# Designing a nanobody for a mycobacterial anti-sigma factor antagonist

An aspartate near the end of a surface helix is the landmark of this site on an anti-sigma factor antagonist from Mycobacteriaceae. Beside that acidic helix runs the target's leucine-rich N-terminal strand. All structures and outcomes here are computed predictions, and none has been tested experimentally.

Target: MNLILDLDATARSATLRIDGDLDFATTRELTATVTELLRDQPALRHLHLDFADLTFCDSVGLSGLLLVRRRTARVGIQLHLANRPGHLERILDVTGILEHLTSRPEVTTRRGPGQADEGTG

Starting nanobody: QVQLVESGGGSVQAGGSLRLSCAASGNISSIKIMGWFRQAPGKEREGVAALSTNIGLKYYADSVKGRFTVSLDNAKNTVYLQMNSLKPEDTALYYCAARSRSSLLGLLDPGFYDYWGQGTQVTVSA

Folding the sequences together gives this model.
């Protein structure tokens, strides 16, 4: 799997283009990249996953997307799933998780990394 | 200690292609990110492309997107820069660099890199 990063500081946006399979062998690369990206870009407001070149996604890959959603939501970053191929659309439809993955984070966090928890969610 | 040796530089006409290689040796297990940089006469050294060795991430300068591709051969501990659709503006001394930090800060910033090669000249004629 290849991940190609594009940063747009003006838009406070990052795009990760996923080229290849998202499965048991490759999901950690995606989740580790997102972890590093969120740590290193604290001003980020939008993360786009670009699936135009995605060839395969299994249940481990879906679990990776759920983890990405959890991590972006914790810091108030909107996750976008762009250019989804038909095989990914079908899996997301069958599992019913697309709306969850792309929902707005709740207006409960204005904290960045390292800010103390205020208890408002 | 890490040593980096570039090769594959040369002269080519505009629109042509070249492939640069960077062979890494020494304590290479500690390297997390490798990058390509270039310096034209009278200009500051600038980042061209970067590659994470452990998470497969690639990053490109805007000026080379769609024309240059970075890749890694783990078996040979060699990073490549495939340069297509070359322009006279690509003429520079090209350096391979490596660092042990996995952070995604300063992927194209020379100040974030610990090890450097000697450089290989690329000349693109009009």
């Amino acid at each position: 799997m290849n991940l190609i990063l594009d940063l747009d500081a003006t838009a406070r946006s990052a795009t990760l283009r996923i080229d290849g399979d998202l499965d048991f062998a490759t999901t950690r690369e995606l989740t580790a990249t997102v972890t590093e990206l969120l740590r290193d870009q604290p001003a980020l407001r939008h993360l786009h996953l670009d699936f135009a070149d995605l060839t395969f996604c299994d249940s481990v890959g879906l679990s990776g997307l759920l983890l990405v959603r959890r991590r972006t939501a914790r810091v108030g970053i909107q996750l976008h799933l762009a250019n989804r191929p038909g095989h990914l659309e079908r899996i997301l439809d069958v599992t019913g998780i697309l709306e969850h993955l792309t929902s707005r984070p709740e207006v409960t966090t204005r904290r960045g990394p390292g800010q103390a928890d205020e208890g408002t969610g | 200690q890490v040593q980096l040796v570039e090769s594959g530089g040369g002269s080519v006409q505009a629109g042509g292609s070249l492939r640069l290689s960077c062979a890494a040796s020494g304590n290479i297990s500690s390297i997390k990110i490798m990058g390509w940089f270039r310096q034209a006469p009278g200009k500051e050294r600038e980042g061209v492309a970067a590659l994470s060795t452990n998470i497969g991430l690639k990053y490109y300068a805007d000026s080379v997107k769609g024309r240059f591709t970075v890749s890694l051969d783990n078996a040979k501990n060699t990073v490549y820069l495939q340069m297509n659709s070359l322009k006279p503006e690509d003429t520079a001394l090209y350096y391979c660099a490596a660092r042990s930090r996995s952070s995604l800060l300063g992927l194209l910033d020379p100040g974030f890199y610990d090890y450097w090669g000697q450089g290989t000249q690329v000349t693109v004629s009009a």

Numbering is sequential along each chain. The binder's CDR2 lies along the target strand, with the backbones of Gly56 and Lys58 hydrogen-bonded to it, while Ser103, Leu104 and Leu105 of CDR3 meet the aspartate, target Asp40. Each variant is built on and compared with the current lead, initially this starting sequence.

## The strand edge and the helix end

Carrying G56L+L105Y, the binder is predicted to interact more weakly with the target than the current lead does. In the lead, Gly56 shares a backbone hydrogen bond with target Leu3, and Leu105 rests against Asp40. Both mutations add bulk, but without a reliable pose neither can be singled out.

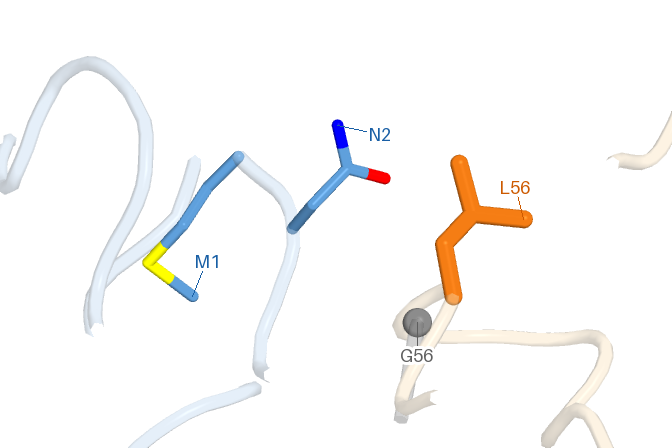
G56L near target Met1 and Asn2, with the old side chain gray, the new one orange and target residues blue, as in all close-ups. The close-ups each come from a single predicted structure, whose polar contacts are dashed; the text follows the consensus of the predictions, so the two can differ.

With K58R+Y59Q, the binder is expected to bind about as well as the lead, which stays. Arg58 keeps the backbone bonds to target Leu3 and Leu5 and adds a hydrogen bond to Asn2. Gln59 still touches target Leu5 but loses the tyrosine's contact with Leu7, and binder Leu105 comes away from Asp40. Gains and losses may cancel.

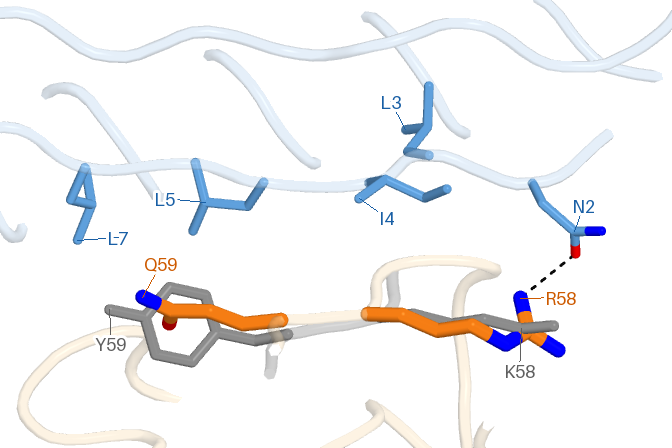
K58R+Y59Q beside the target strand, including Asn2, Leu3, Leu5 and Leu7.

The computed verdict on L105Y alone is reduced binding. Tyr105 lies against target Asp40 as the leucine does, and even adds a hydrogen bond through its backbone, so the contacts do not explain the drop. A rigid aromatic ring may simply fit this spot poorly.

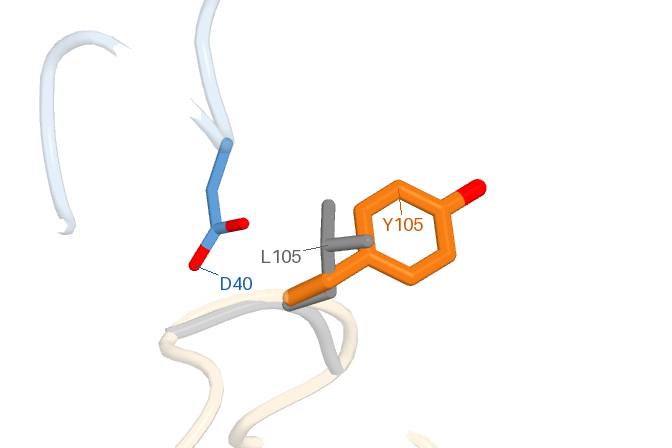
L105Y next to target Asp40.

With L57I installed, the nanobody is predicted to be an inferior binder. Leu57 nestles against target Leu3 and Leu5, whereas the isoleucine variant has no dependable pose. The two residues are equally large and both hydrophobic, so shape probably matters: isoleucine branches right beside the backbone.

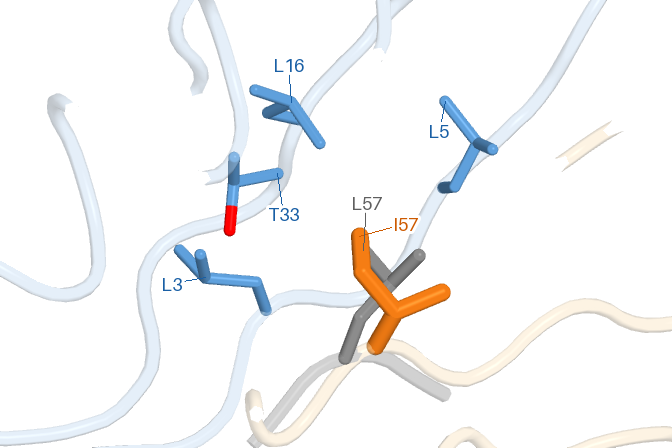
L57I among target Leu3, Leu5, Leu16 and Thr33.

Carrying G56N+K58R, the binder forms a modelled interaction that roughly matches the lead's, and the starting sequence stays. Both positions keep their backbone pairing with the target strand, and Asn56 adds a hydrogen bond to the backbone of target Met1. Position 56 can apparently accommodate a side chain, although the extra bond brings no evident net gain.

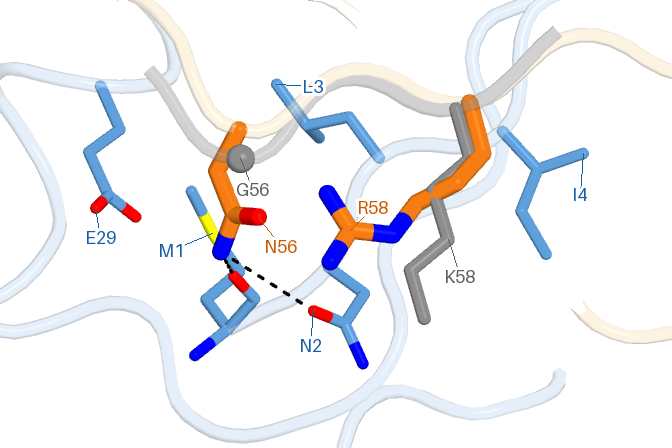
G56N+K58R with target Met1 through Ile4 and Glu29.

## The helix face and the CDR3 tip

With I55V+Y59D+L107K, the binder is predicted to bind far worse than the lead, and no trustworthy pose emerges. In the lead, Ile55 sits on target Thr33, Tyr59 covers Leu5 and Leu7, and Leu107 grazes Leu5. Shrinking one hydrophobic side chain and putting charges in place of the others plausibly strips nonpolar packing, but their separate effects are unknown.

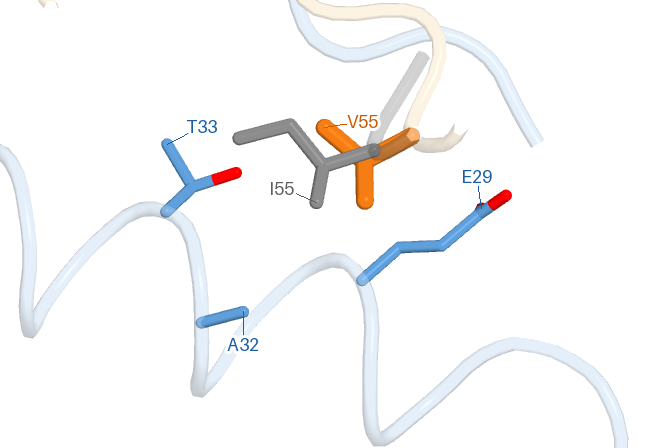
I55V near target Glu29, Ala32 and Thr33, with the variant laid onto the earlier design's pose.

The predicted verdict on L104R is sharply reduced binding. Leu104 lies against target Glu36 and Leu37 while its backbone bonds to Asp40, and the arginine variant cannot be placed with confidence. A positive charge looks attractive between these acids, but the position seems to need a nonpolar side chain that fits against Leu37.

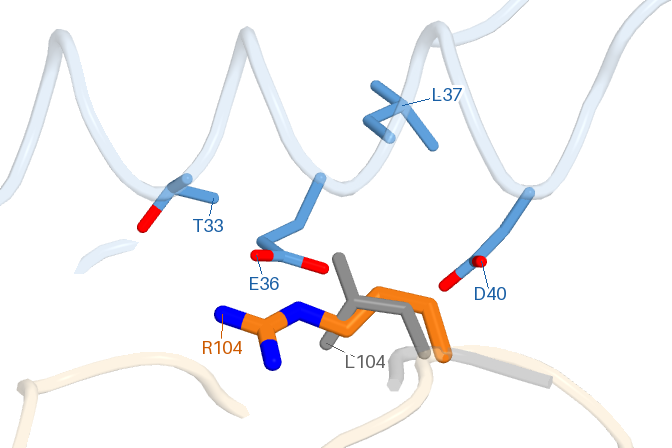
L104R facing target Thr33, Glu36, Leu37 and Asp40.

With G56D+S102N+S103D installed, the nanobody is expected to be a far inferior binder, again with an uncertain pose. In the lead, Gly56 pairs with target Leu3, Ser102 brushes Glu36 and Ser103 hydrogen-bonds to Asp40. An aspartate at 103 would face a like charge, and one at 56 would lie near target Glu29. Repulsion is a reasonable guess, though no mutation is isolated.

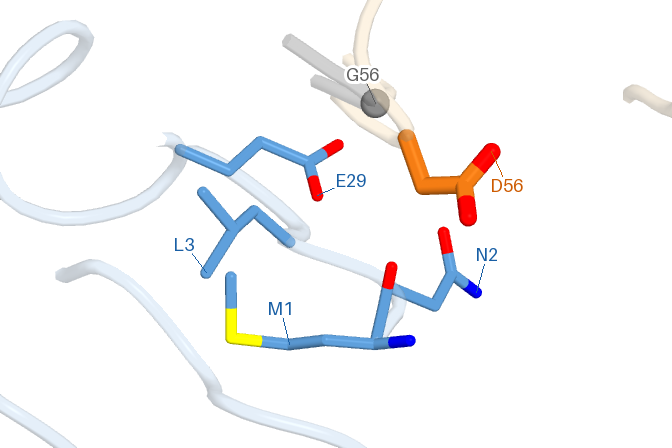
G56D near target Met1, Asn2, Leu3 and Glu29.

Carrying L105R, the binder forms a stronger predicted interaction, and this variant becomes the current lead. Arg105 keeps the leucine's contact with target Asp40 and adds a hydrogen bond to that residue's backbone. No salt bridge appears, but a flexible, positive side chain may suit the acidic helix end better than leucine or tyrosine.

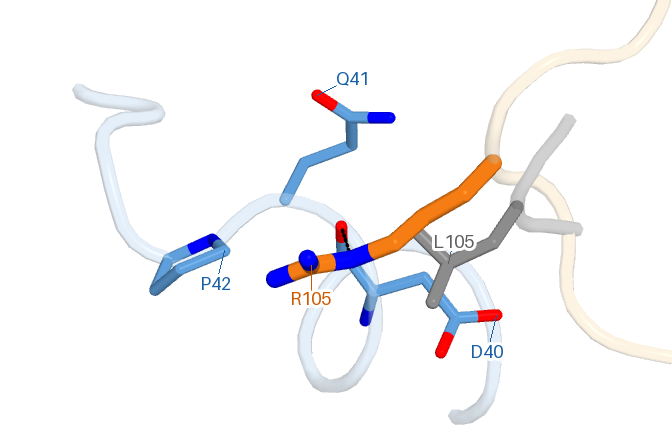
L105R beside target Asp40, Gln41 and Pro42.

## Between strand and helix

With I55L+G56N+K58M, the binder is predicted to bind far better, and all three mutations join Arg105 in the lead. Leu55 extends the contact with target Thr33 to Ala32. Asn56 now leans on Glu29 and hydrogen-bonds to it, Met58 settles against Asn2, and the backbone pairing holds. Binder Leu57 also reaches Thr33.

CDR2 thus appears to grip the helix more fully while holding the strand. Asn56 gave no net gain alongside Arg58, so the benefit may come from Leu55, Met58 or the combination.

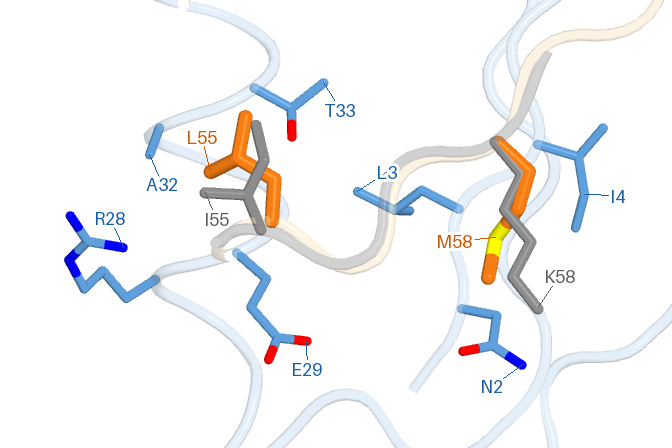
I55L and K58M with target Asn2, Leu3, Ile4, Glu29, Ala32 and Thr33.

The modelled verdict on L104G is greatly reduced binding. Gly104 retains the backbone bond to target Asp40, but the packing on Glu36 and Leu37 vanishes with the side chain. In CDR2, Leu55 also loses Ala32 and Asn56 stops leaning on Glu29. Together with the arginine result, this suggests that the leucine side chain anchors the binder on the helix.

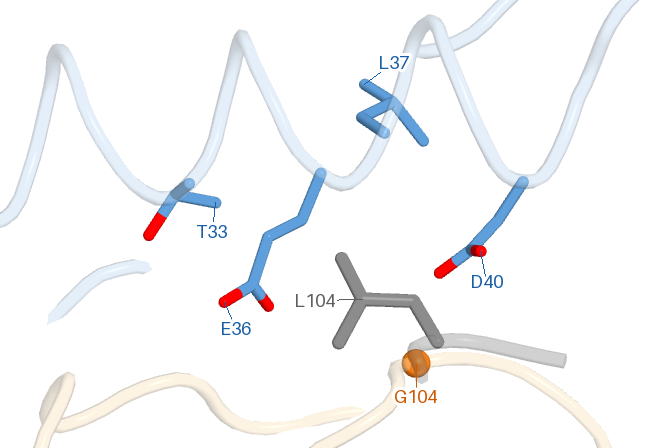
L104G opposite target Thr33, Glu36, Leu37 and Asp40.

With S52R+N54D installed, the nanobody is predicted to be a superior binder and takes over as lead. Ser52 has no lasting target contact, whereas Arg52 forms a salt bridge with Glu36. Position 54 only skims target Glu29 before and after, making the bridge the likelier source of the gain, though it is not tested alone.

Binder Leu104 now also rests on Asp40. The gain comes despite lost packing of binder Leu55 on Ala32, Asn56 on Glu29 and Leu57 on Leu5.

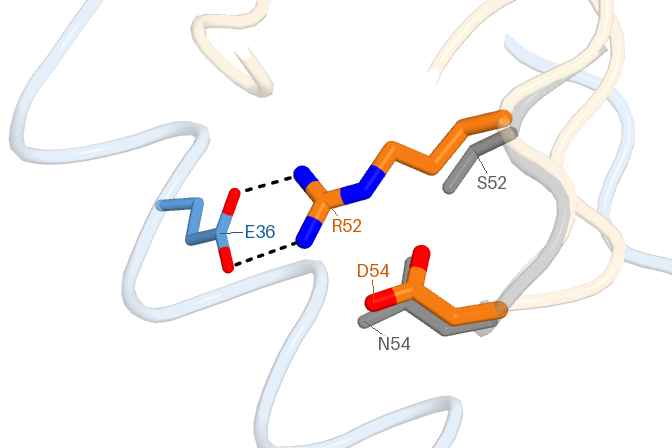
S52R+N54D with target Glu36.

## The CDR2 loop and its neighbours

Carrying N56D+L57A+R105D, the binder forms a far weaker predicted interaction, with no reliable pose. In the lead, Asn56 bonds to target Leu3 and Glu29, Leu57 touches Leu3 and Thr33, and Arg105 lies on Asp40. The mutations put negative charges beside target acids and remove most of a hydrophobic side chain. Any of these could account for the loss.

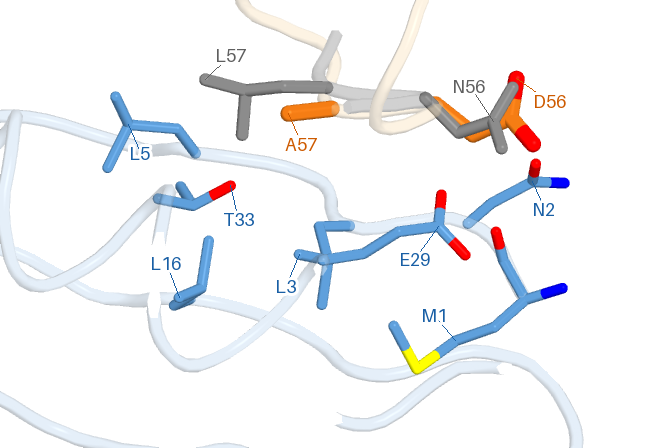
N56D and L57A among target residues including Leu3, Leu5, Glu29 and Thr33.

With R52S+L55I, which restores two starting residues, the binder is expected to bind far worse than the lead. Ser52 gives up the salt bridge to target Glu36. Ile55 still touches Thr33, but binder Leu57 trades target Leu3 for Leu5. This large drop exceeds the gain seen when Arg52 arrived, hinting that leucine at 55 matters too.

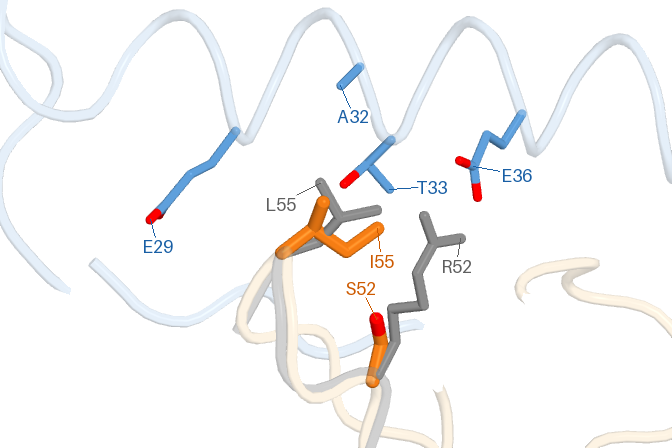
R52S+L55I along target Glu29, Ala32, Thr33 and Glu36.

The computed verdict on M58P+G111A+F112E is much reduced binding, and the pose is uncertain. In the lead, Met58 lies against target Asn2 and Ile4 and pairs its backbone with Leu3 and Leu5. Proline has no backbone NH to donate, so it probably disrupts that pairing. Binder Gly111 and Phe112 make no persistent target contact, but changing them could also disturb the shape of CDR3.

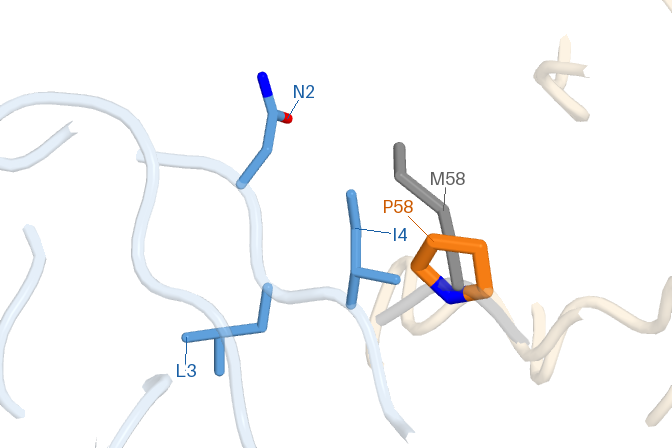
M58P against target Asn2, Leu3 and Ile4.

With N56S+L57F installed, the nanobody is predicted to be a far inferior binder. Ser56 keeps the backbone bond to target Leu3 and touches Asn2, but loses the hydrogen bond to Glu29, against which binder Leu55 now rests. Phe57 keeps Thr33 and contacts Leu5 in place of Leu3. The shorter polar group, the larger ring or both may spoil the fit.

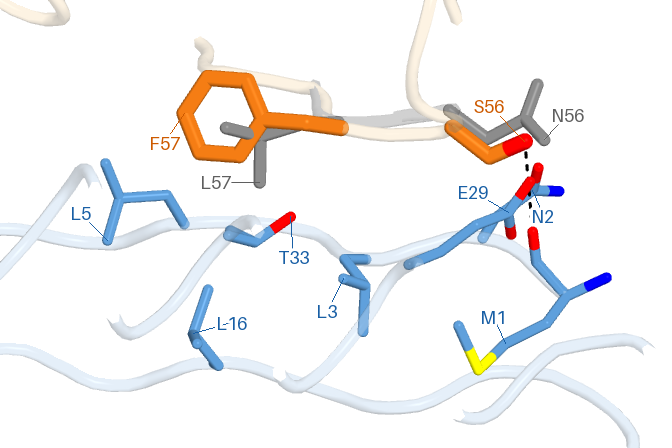
N56S+L57F among target residues including Asn2, Leu3, Leu5, Glu29 and Thr33.

## What this target wants

The best design carries S52R+N54D+I55L+G56N+K58M+L105R. It has a confidently modelled interface and is predicted to bind far better than the starting nanobody.

Final nanobody: QVQLVESGGGSVQAGGSLRLSCAASGNISSIKIMGWFRQAPGKEREGVAALRTDLNLMYYADSVKGRFTVSLDNAKNTVYLQMNSLKPEDTALYYCAARSRSSLRGLLDPGFYDYWGQGTQVTVSA

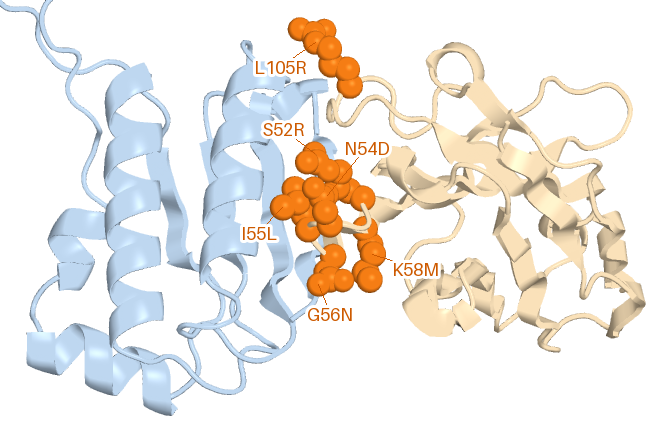
The whole final complex, with the target pale blue, the binder pale orange and side chains that differ from the start shown as orange spheres.

Along the strand, the predictions favor backbone pairing of binder positions 56 and 58 with target Leu3 and Leu5, reinforced by leucine at 57. Asn56, which also bonds to target Glu29, is favored as a set with Leu55 on Thr33 and Met58 on Asn2 and Ile4. Binder Tyr59 covers target Leu5 through Leu7. The framework's Tyr60 on Ile4 and Lys65 salt bridge to Asp6 are present but were never varied.

On the helix, the predictions favor leucine at binder position 104 against target Glu36, Leu37 and Asp40, with arginine at 52 to pair with Glu36 and at 105 to lie against Asp40. Charge needs careful placement, since arginine at 104 fares poorly while Asp54, at the rim, is part of the best design.

Single mutations argue against isoleucine at 57, glycine or arginine at 104, and tyrosine at 105. On the less certain evidence of combined mutations, the predictions also disfavor proline at 58, alanine or phenylalanine at 57, and aspartate at 56, 59, 103 or 105.